Student: The target is a transposon-transfer assisting protein from Bacillota: MNNVPFTIEEENLICIYHKHDRRRTIAAISDALPDMDADMRPLAEQTIHKLHNITDAAFEETQFTMTLSDAE

The starting binder is a nanobody: EVQLVESGGGVVQPGRSLRLSCAASGFTISSYTMHWVRQAPGKGLEWIGNIFSSGLTLYNPSLKSLVTISRDDSTNTLYLQMNSLRAEDTAIYYCAKLSMRWVVLGLSSDDDYWGKGTLVTVSS

The two are predicted to dock like this:
Amino acid sequence: MNNVPFTIEEENLICIYHKHDRRRTIAAISDALPDMDADMRPLAEQTIHKLHNITDAAFEETQFTMTLSDAE
Amino acid sequence: EVQLVESGGGVVQPGRSLRLSCAASGFTISSYTMHWVRQAPGKGLEWIGNIFSSGLTLYNPSLKSLVTISRDDSTNTLYLQMNSLRAEDTAIYYCAKLSMRWVVLGLSSDDDYWGKGTLVTVSS
């Protein structure tokens, strides 16, 4: 199984909502969905989907990096 | 009208702890998501963490064992507790009223507000 590439924004989301493991991280992002800005929701849903498609071991081995872009 | 004023910065020795304050006016702090963000000399912005209106906190994973965010609703004040300070923690520390789209997407919103920052210098 190839490592699923996460975009910078997806990694930011994972880092922000990171819990002890993959399933708790998925749950944290999912619980936040109703309160997310409209432009964040598609990103969050895709991130959840990608997290569902990797193993727990792959998640634990991944070093997710938080990158703040120089916005405006 | 909306103002965020950070305080508590200064020079501190490595290994020590420091608590920063952010006094908010013009809005009720407990009704919004509040953040701490820092910028070390010559570096970009680094998100430290937030506190949601519910009181739930999230932290940058690289910092979460070293920092705690809290607020006092009766004084409309946000706090950042920092422990085991090191030279790399030298930075200007900002409190901010931001949506999560800034943290995730790097995008500003019209109702975002930033304090002016307070300088923390960790030096022996």

How does it sit?

Tutor: Its CDR3 loop lays M100, V103, V104 and L105 across a helical patch made of target E9, L13, I16 and M40, while binder R101 forms a salt bridge with target D39. Framework W47 and CDR2 residue L58 also rest against target I16. Numbering is sequential along each chain, not an antibody scheme. All structures and binding changes here are computed predictions, not observations.

Student: Is the binder improved by S99A+G106A?

Tutor: It appears not; predicted binding worsens. Alanine lacks the hydroxyl of S99, which hydrogen-bonds to target D37, and may restrict the loop where G106 grazes the target's tail. The new contacts are too uncertain to check this.

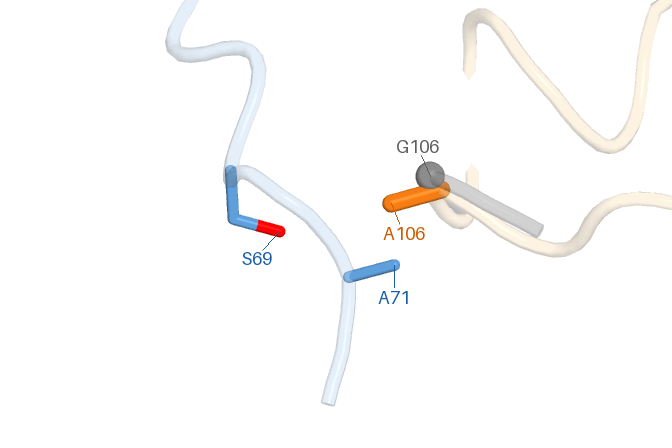
G106A beside target S69 and A71, with the old side chain gray, the new one orange and target residues blue. Throughout, dashed lines are the polar contacts of just the one model drawn; the description keeps to bonds found in a majority of the models.

Student: Is S99A+R101M a worse binder than the start?

Tutor: Yes, it is predicted to bind worse. No reliable pose emerges, but removing both a hydroxyl and a positive charge plausibly weakens the hold on acidic target D37 and D39.

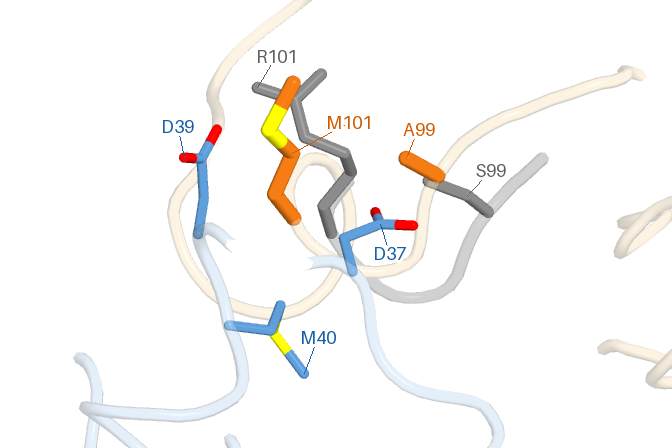
S99A+R101M near target D37, D39 and M40.

Student: Does it bind better with V104Y+L105I?

Tutor: No, much worse in the prediction. Binder V104 nestles against target L13 and M40, and L105 against target E9 and M40. A ring or altered branching may fit badly, though the candidate's placement is unresolved.

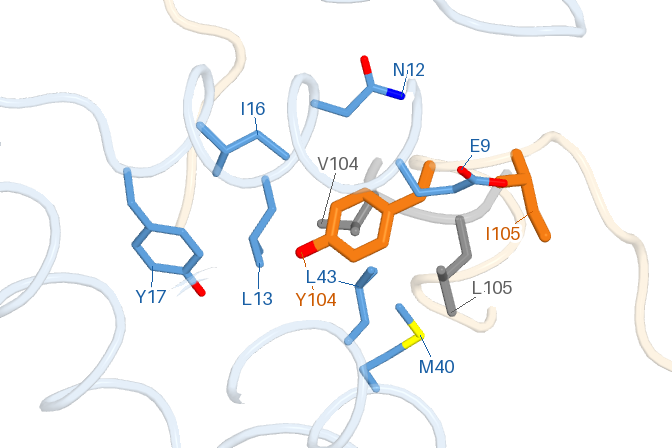
V104Y+L105I near target E9, L13 and M40.

Student: What does L107P+S108F do to affinity?

Tutor: It sharply lowers predicted affinity. Binder L107 only brushes target D39 and S108 has no lasting partner, so the old contacts don't explain this, and the new ones are uncertain.

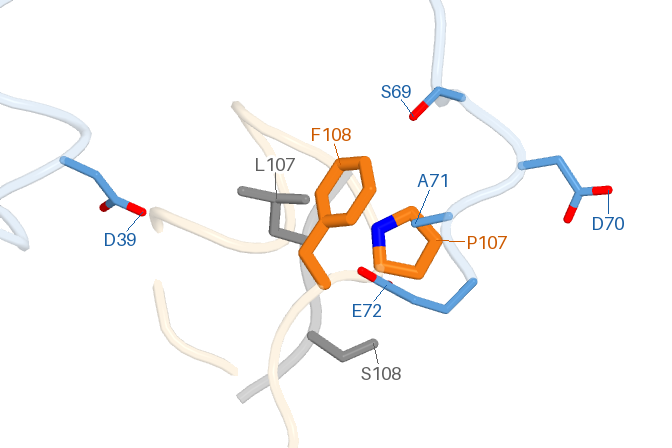
L107P+S108F overlaid on the earlier pose, near target D39 and E72.

Student: Does L58T+L107K reduce affinity?

Tutor: No, predicted affinity rises greatly. Binder T58 gives up leucine's contact with target Y17 but still packs against I16 and adds a hydrogen bond to its backbone. Binder K107 turns a glancing contact with target D39 into a salt bridge. Elsewhere, binder L45 and F52 gain packing, and R101 bridges to target D37 as S99 lets go. Either swap could contribute, and both carry forward in the best design so far.

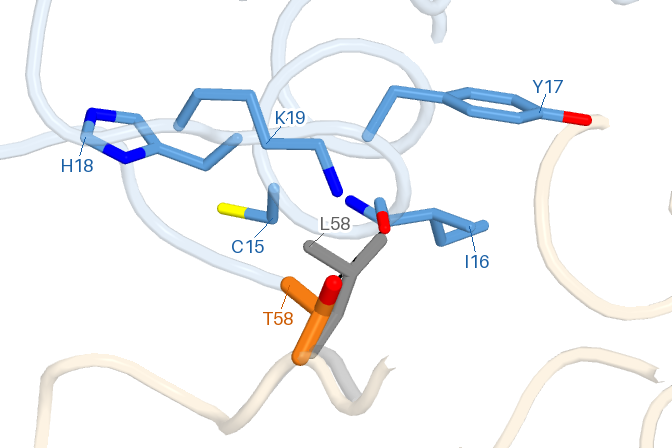
L58T, with the old binder overlaid on the new pose, near target I16 and Y17.

Student: Is that design improved by T58M+V104Y?

Tutor: It appears not; computed binding is far worse, with no dependable pose. Methionine cannot supply threonine's hydrogen bond to target I16, and tyrosine may crowd valine's site.

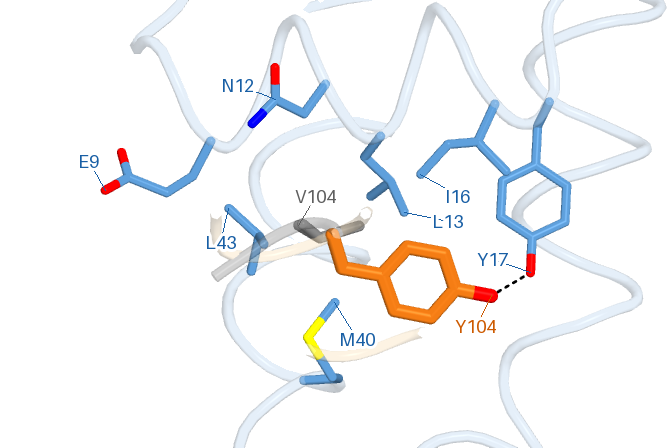
V104Y near target N12, L13 and M40.

Student: Is V103Y+V104I worse than the best design so far?

Tutor: Yes, it is expected to bind much worse. Binder V103 rests on target I16, and V104's backbone hydrogen-bonds to target N12. Larger side chains might lift this stretch away, but the new geometry is unclear.

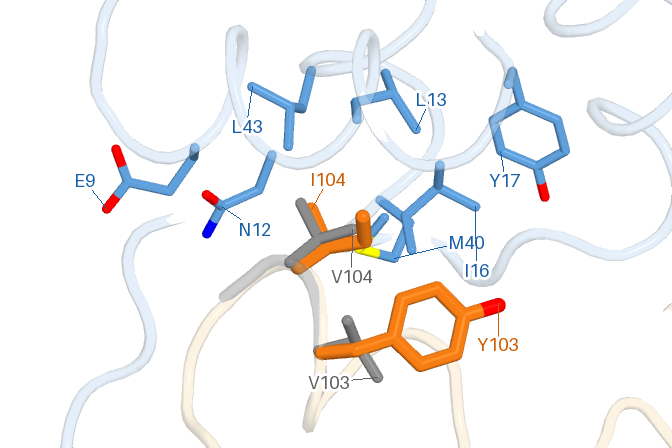
V103Y+V104I near target N12, L13 and I16.

Student: Does it bind better with N50R+L105T?

Tutor: No, the prediction is far worse, without a trustworthy pose. Binder N50 only skims target I16, where a long, charged arginine may not fit. Threonine may be too short and polar to replace L105 against target E9, D39 and M40.

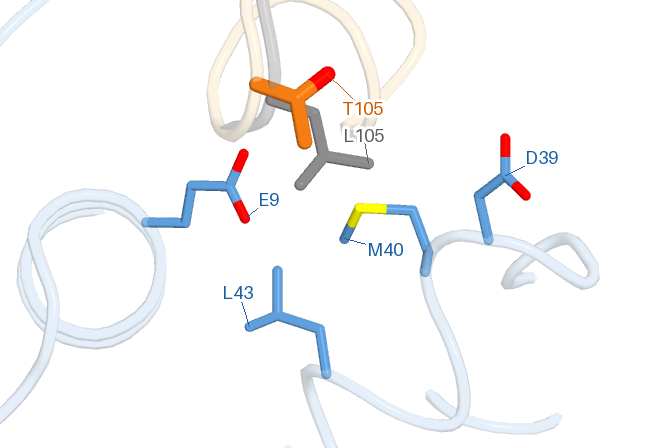
L105T near target E9, D39 and M40.

Student: What does V103W+V104Y do to affinity?

Tutor: Modelled affinity drops steeply. Two aromatics replace compact valines lying against target L13, I16 and M40. Crowding seems likely, although their placement is uncertain.

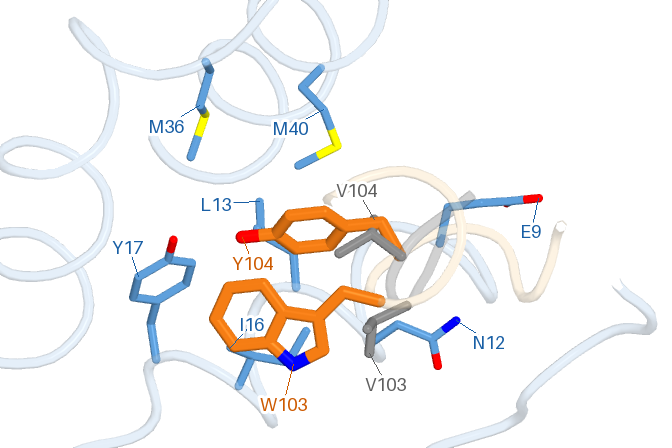
V103W+V104Y overlaid on the earlier pose, near target L13, I16 and M40.

Student: Does T58S+G106Y reduce affinity?

Tutor: Yes, predicted affinity falls. Serine keeps both contacts with target I16. Tyrosine trades glycine's backbone hydrogen bond with target E72 for packing on L68, S69 and D70, while binder L45 loses target L68. The new packing may not repay those losses.

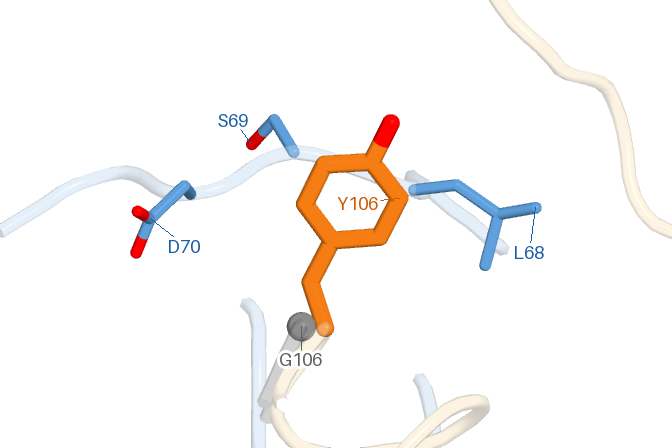
G106Y near target L68, S69 and D70.

Student: Is the binder improved by L105R+G106D?

Tutor: It appears not; predicted binding worsens greatly and the pose shifts. Arginine keeps none of leucine's packing, and aspartate loses the bond to target E72, merely grazing the like-charged D70. Binder L45, F52 and R101 also lose contacts.

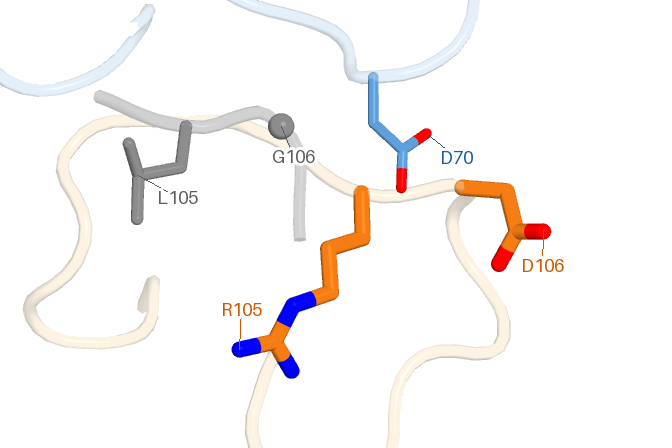
L105R+G106D, with the old binder overlaid on the new pose, near target D70.

Student: Is M100D+S108N worse than the best design so far?

Tutor: Yes, computed binding is weaker, despite new hydrogen bonds from binder D100 to target Y17 and from binder N108 to target E72's backbone. Position 100 loses target M40, and binder V103 moves from target I16 to M66. Placing a charge on this greasy patch may cost more than the bonds return.

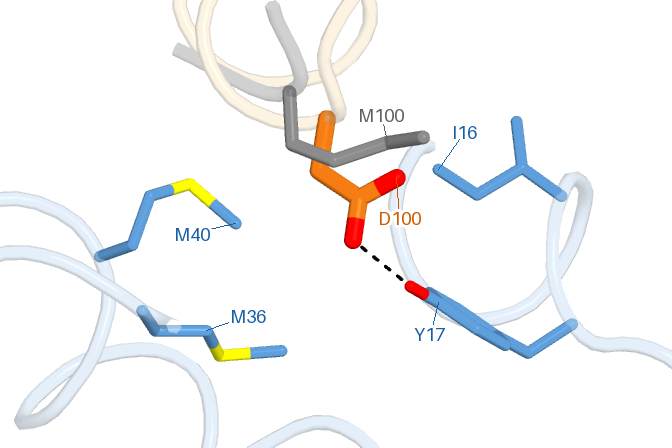
M100D near target I16, Y17 and M40.

Student: Does it bind better with T58N+G106L?

Tutor: No, it is predicted to bind far worse. Asparagine hydrogen-bonds to target K19 instead of I16's backbone, and leucine packs against target L68 without glycine's bond to E72. Binder F52 and V104 each shed a contact too, suggesting a poorer overall fit.

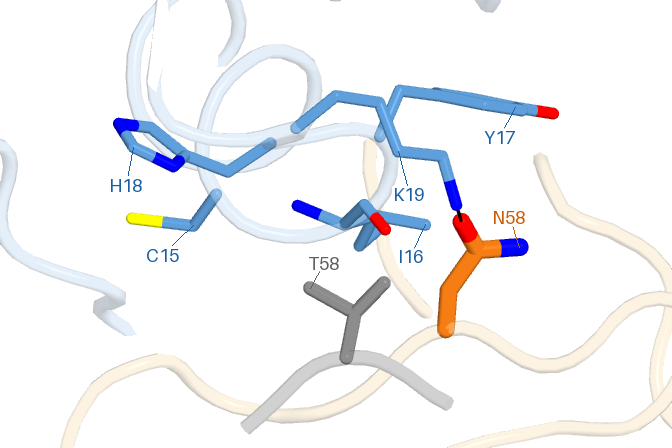
T58N near target I16 and K19.

Student: What does V103L+V104L do to affinity?

Tutor: It greatly lowers expected affinity, leaving no convincing pose. Leucine is hydrophobic like valine, so size and shape probably matter against target L13, I16 and M40.

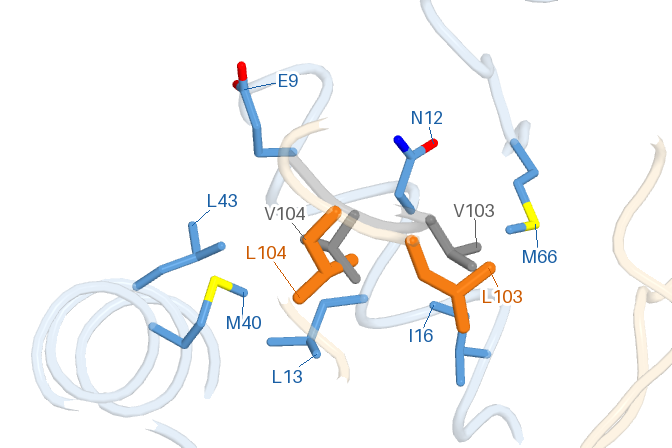
V103L+V104L near target L13, I16 and M40.

Student: Does W102R+S108P reduce affinity?

Tutor: No, it raises predicted affinity. Arginine exchanges tryptophan's packing on target L68 and A71 for a hydrogen bond to the backbone of S69. Proline settles against target E72, which serine only brushes, and may steady the loop. Binder V37 also gains contact with target L68. Neither swap can be credited alone, and both join the best design so far.

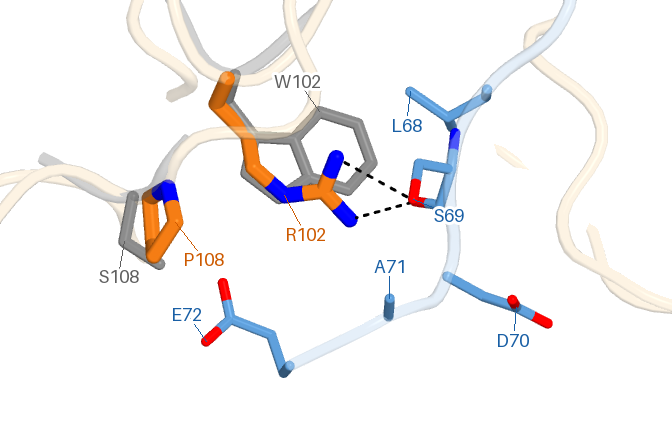
W102R+S108P near target L68, S69 and E72.

Student: Is that design improved by K107E+P108G?

Tutor: It appears not; modelled binding is much weaker. Glutamate loses lysine's salt bridge to target D39 and may be repelled, while glycine gives up proline's packing on target E72 and probably loosens the loop.

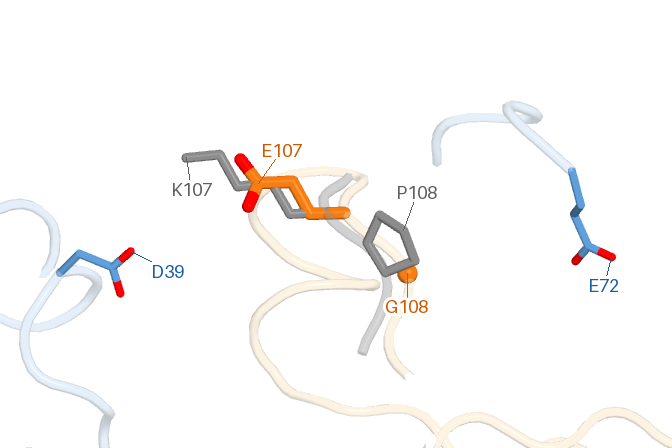
K107E+P108G near target D39 and E72.

Student: Is F52N+R101L worse than the best design so far?

Tutor: Yes, far worse by prediction. Asparagine loses the ring's packing against target I16 and Y17. Leucine still touches target D37 and M40, but cannot form arginine's salt bridges.

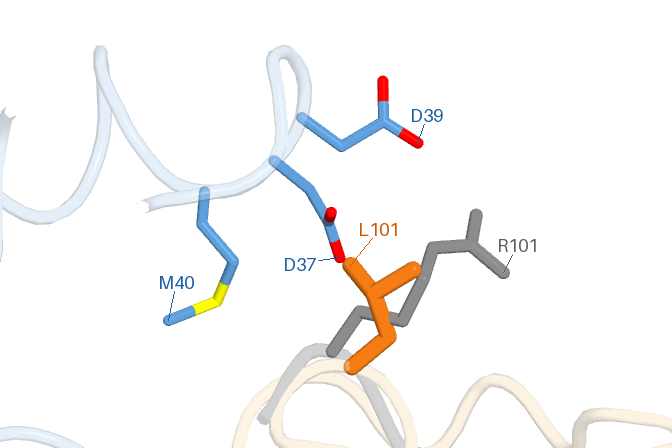
R101L near target D37, D39 and M40.

Student: Does it bind better with R101H+R102S?

Tutor: No, computed binding is much worse. Histidine, usually neutral, replaces the salt bridges to target D37 and D39 with presumably weaker hydrogen bonds. Short serine loses the bond to target S69.

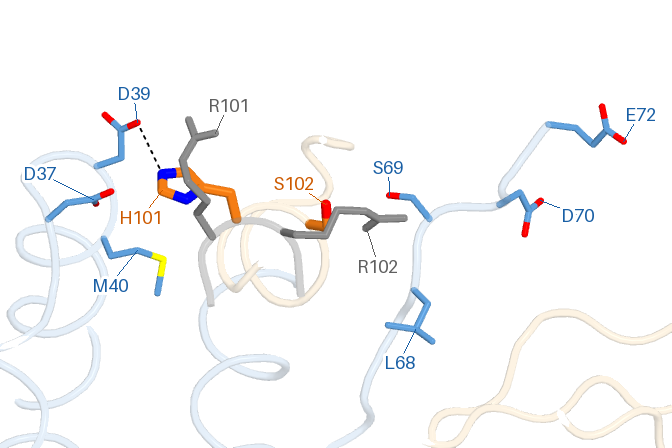
R101H+R102S near target D37, D39 and S69.

Student: What does V104H+G106W do to affinity?

Tutor: Predicted affinity falls sharply. Histidine brings a polar ring to valine's site by target L13 and M40, and tryptophan adds bulk where glycine skims target S69 and A71. With no reliable pose, crowding remains a guess.

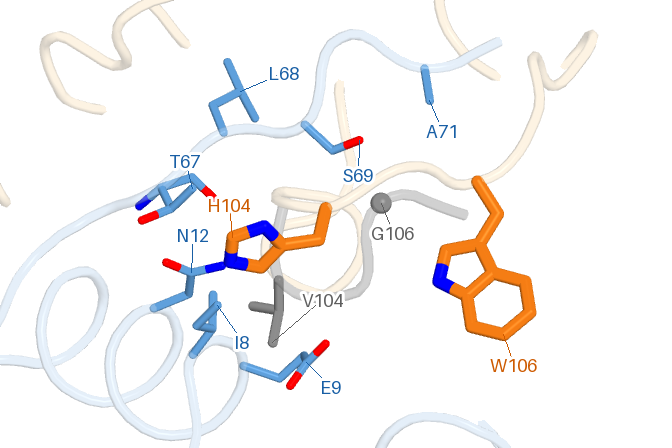
V104H+G106W overlaid on the earlier pose, near target E9, N12 and S69.

Student: Which design is best overall?

Tutor: The one carrying L58T+W102R+L107K+S108P, predicted to bind far better than the start: EVQLVESGGGVVQPGRSLRLSCAASGFTISSYTMHWVRQAPGKGLEWIGNIFSSGLTTYNPSLKSLVTISRDDSTNTLYLQMNSLRAEDTAIYYCAKLSMRRVVLGKPSDDDYWGKGTLVTVSS

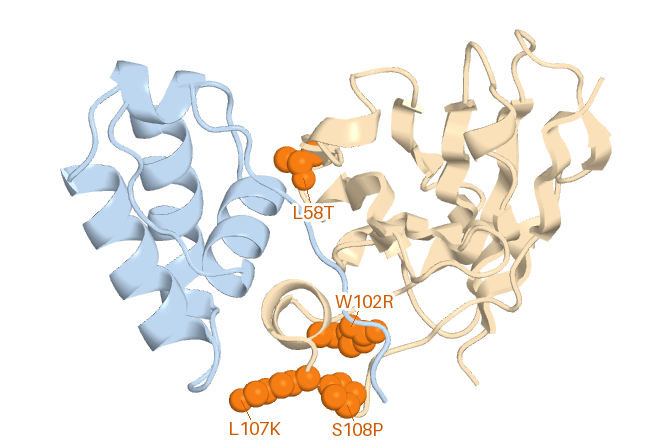
The final complex, with the target pale blue, the binder pale orange and side chains that differ from the start as orange spheres.

Student: What does this target want from a binder?

Tutor: Every candidate pairs two swaps, so single-position preferences are inferences. The predictions favor a closely fitted hydrophobic center, with binder W47, F52, M100, V103, V104 and L105 covering target L13, I16, Y17 and M40. Beside it, they favor threonine at binder 58 to bond with target I16's backbone, and positive charges at binder 101 and 107 facing target D37 and D39. Along the target's tail, they favor arginine at binder 102, glycine at 106 and proline at 108.

They disfavor enlarging the binder's valines at 103 and 104, putting polar or charged residues at 100 or 105, adding a side chain at 106, and removing or reversing the positive charges that face the target's aspartates.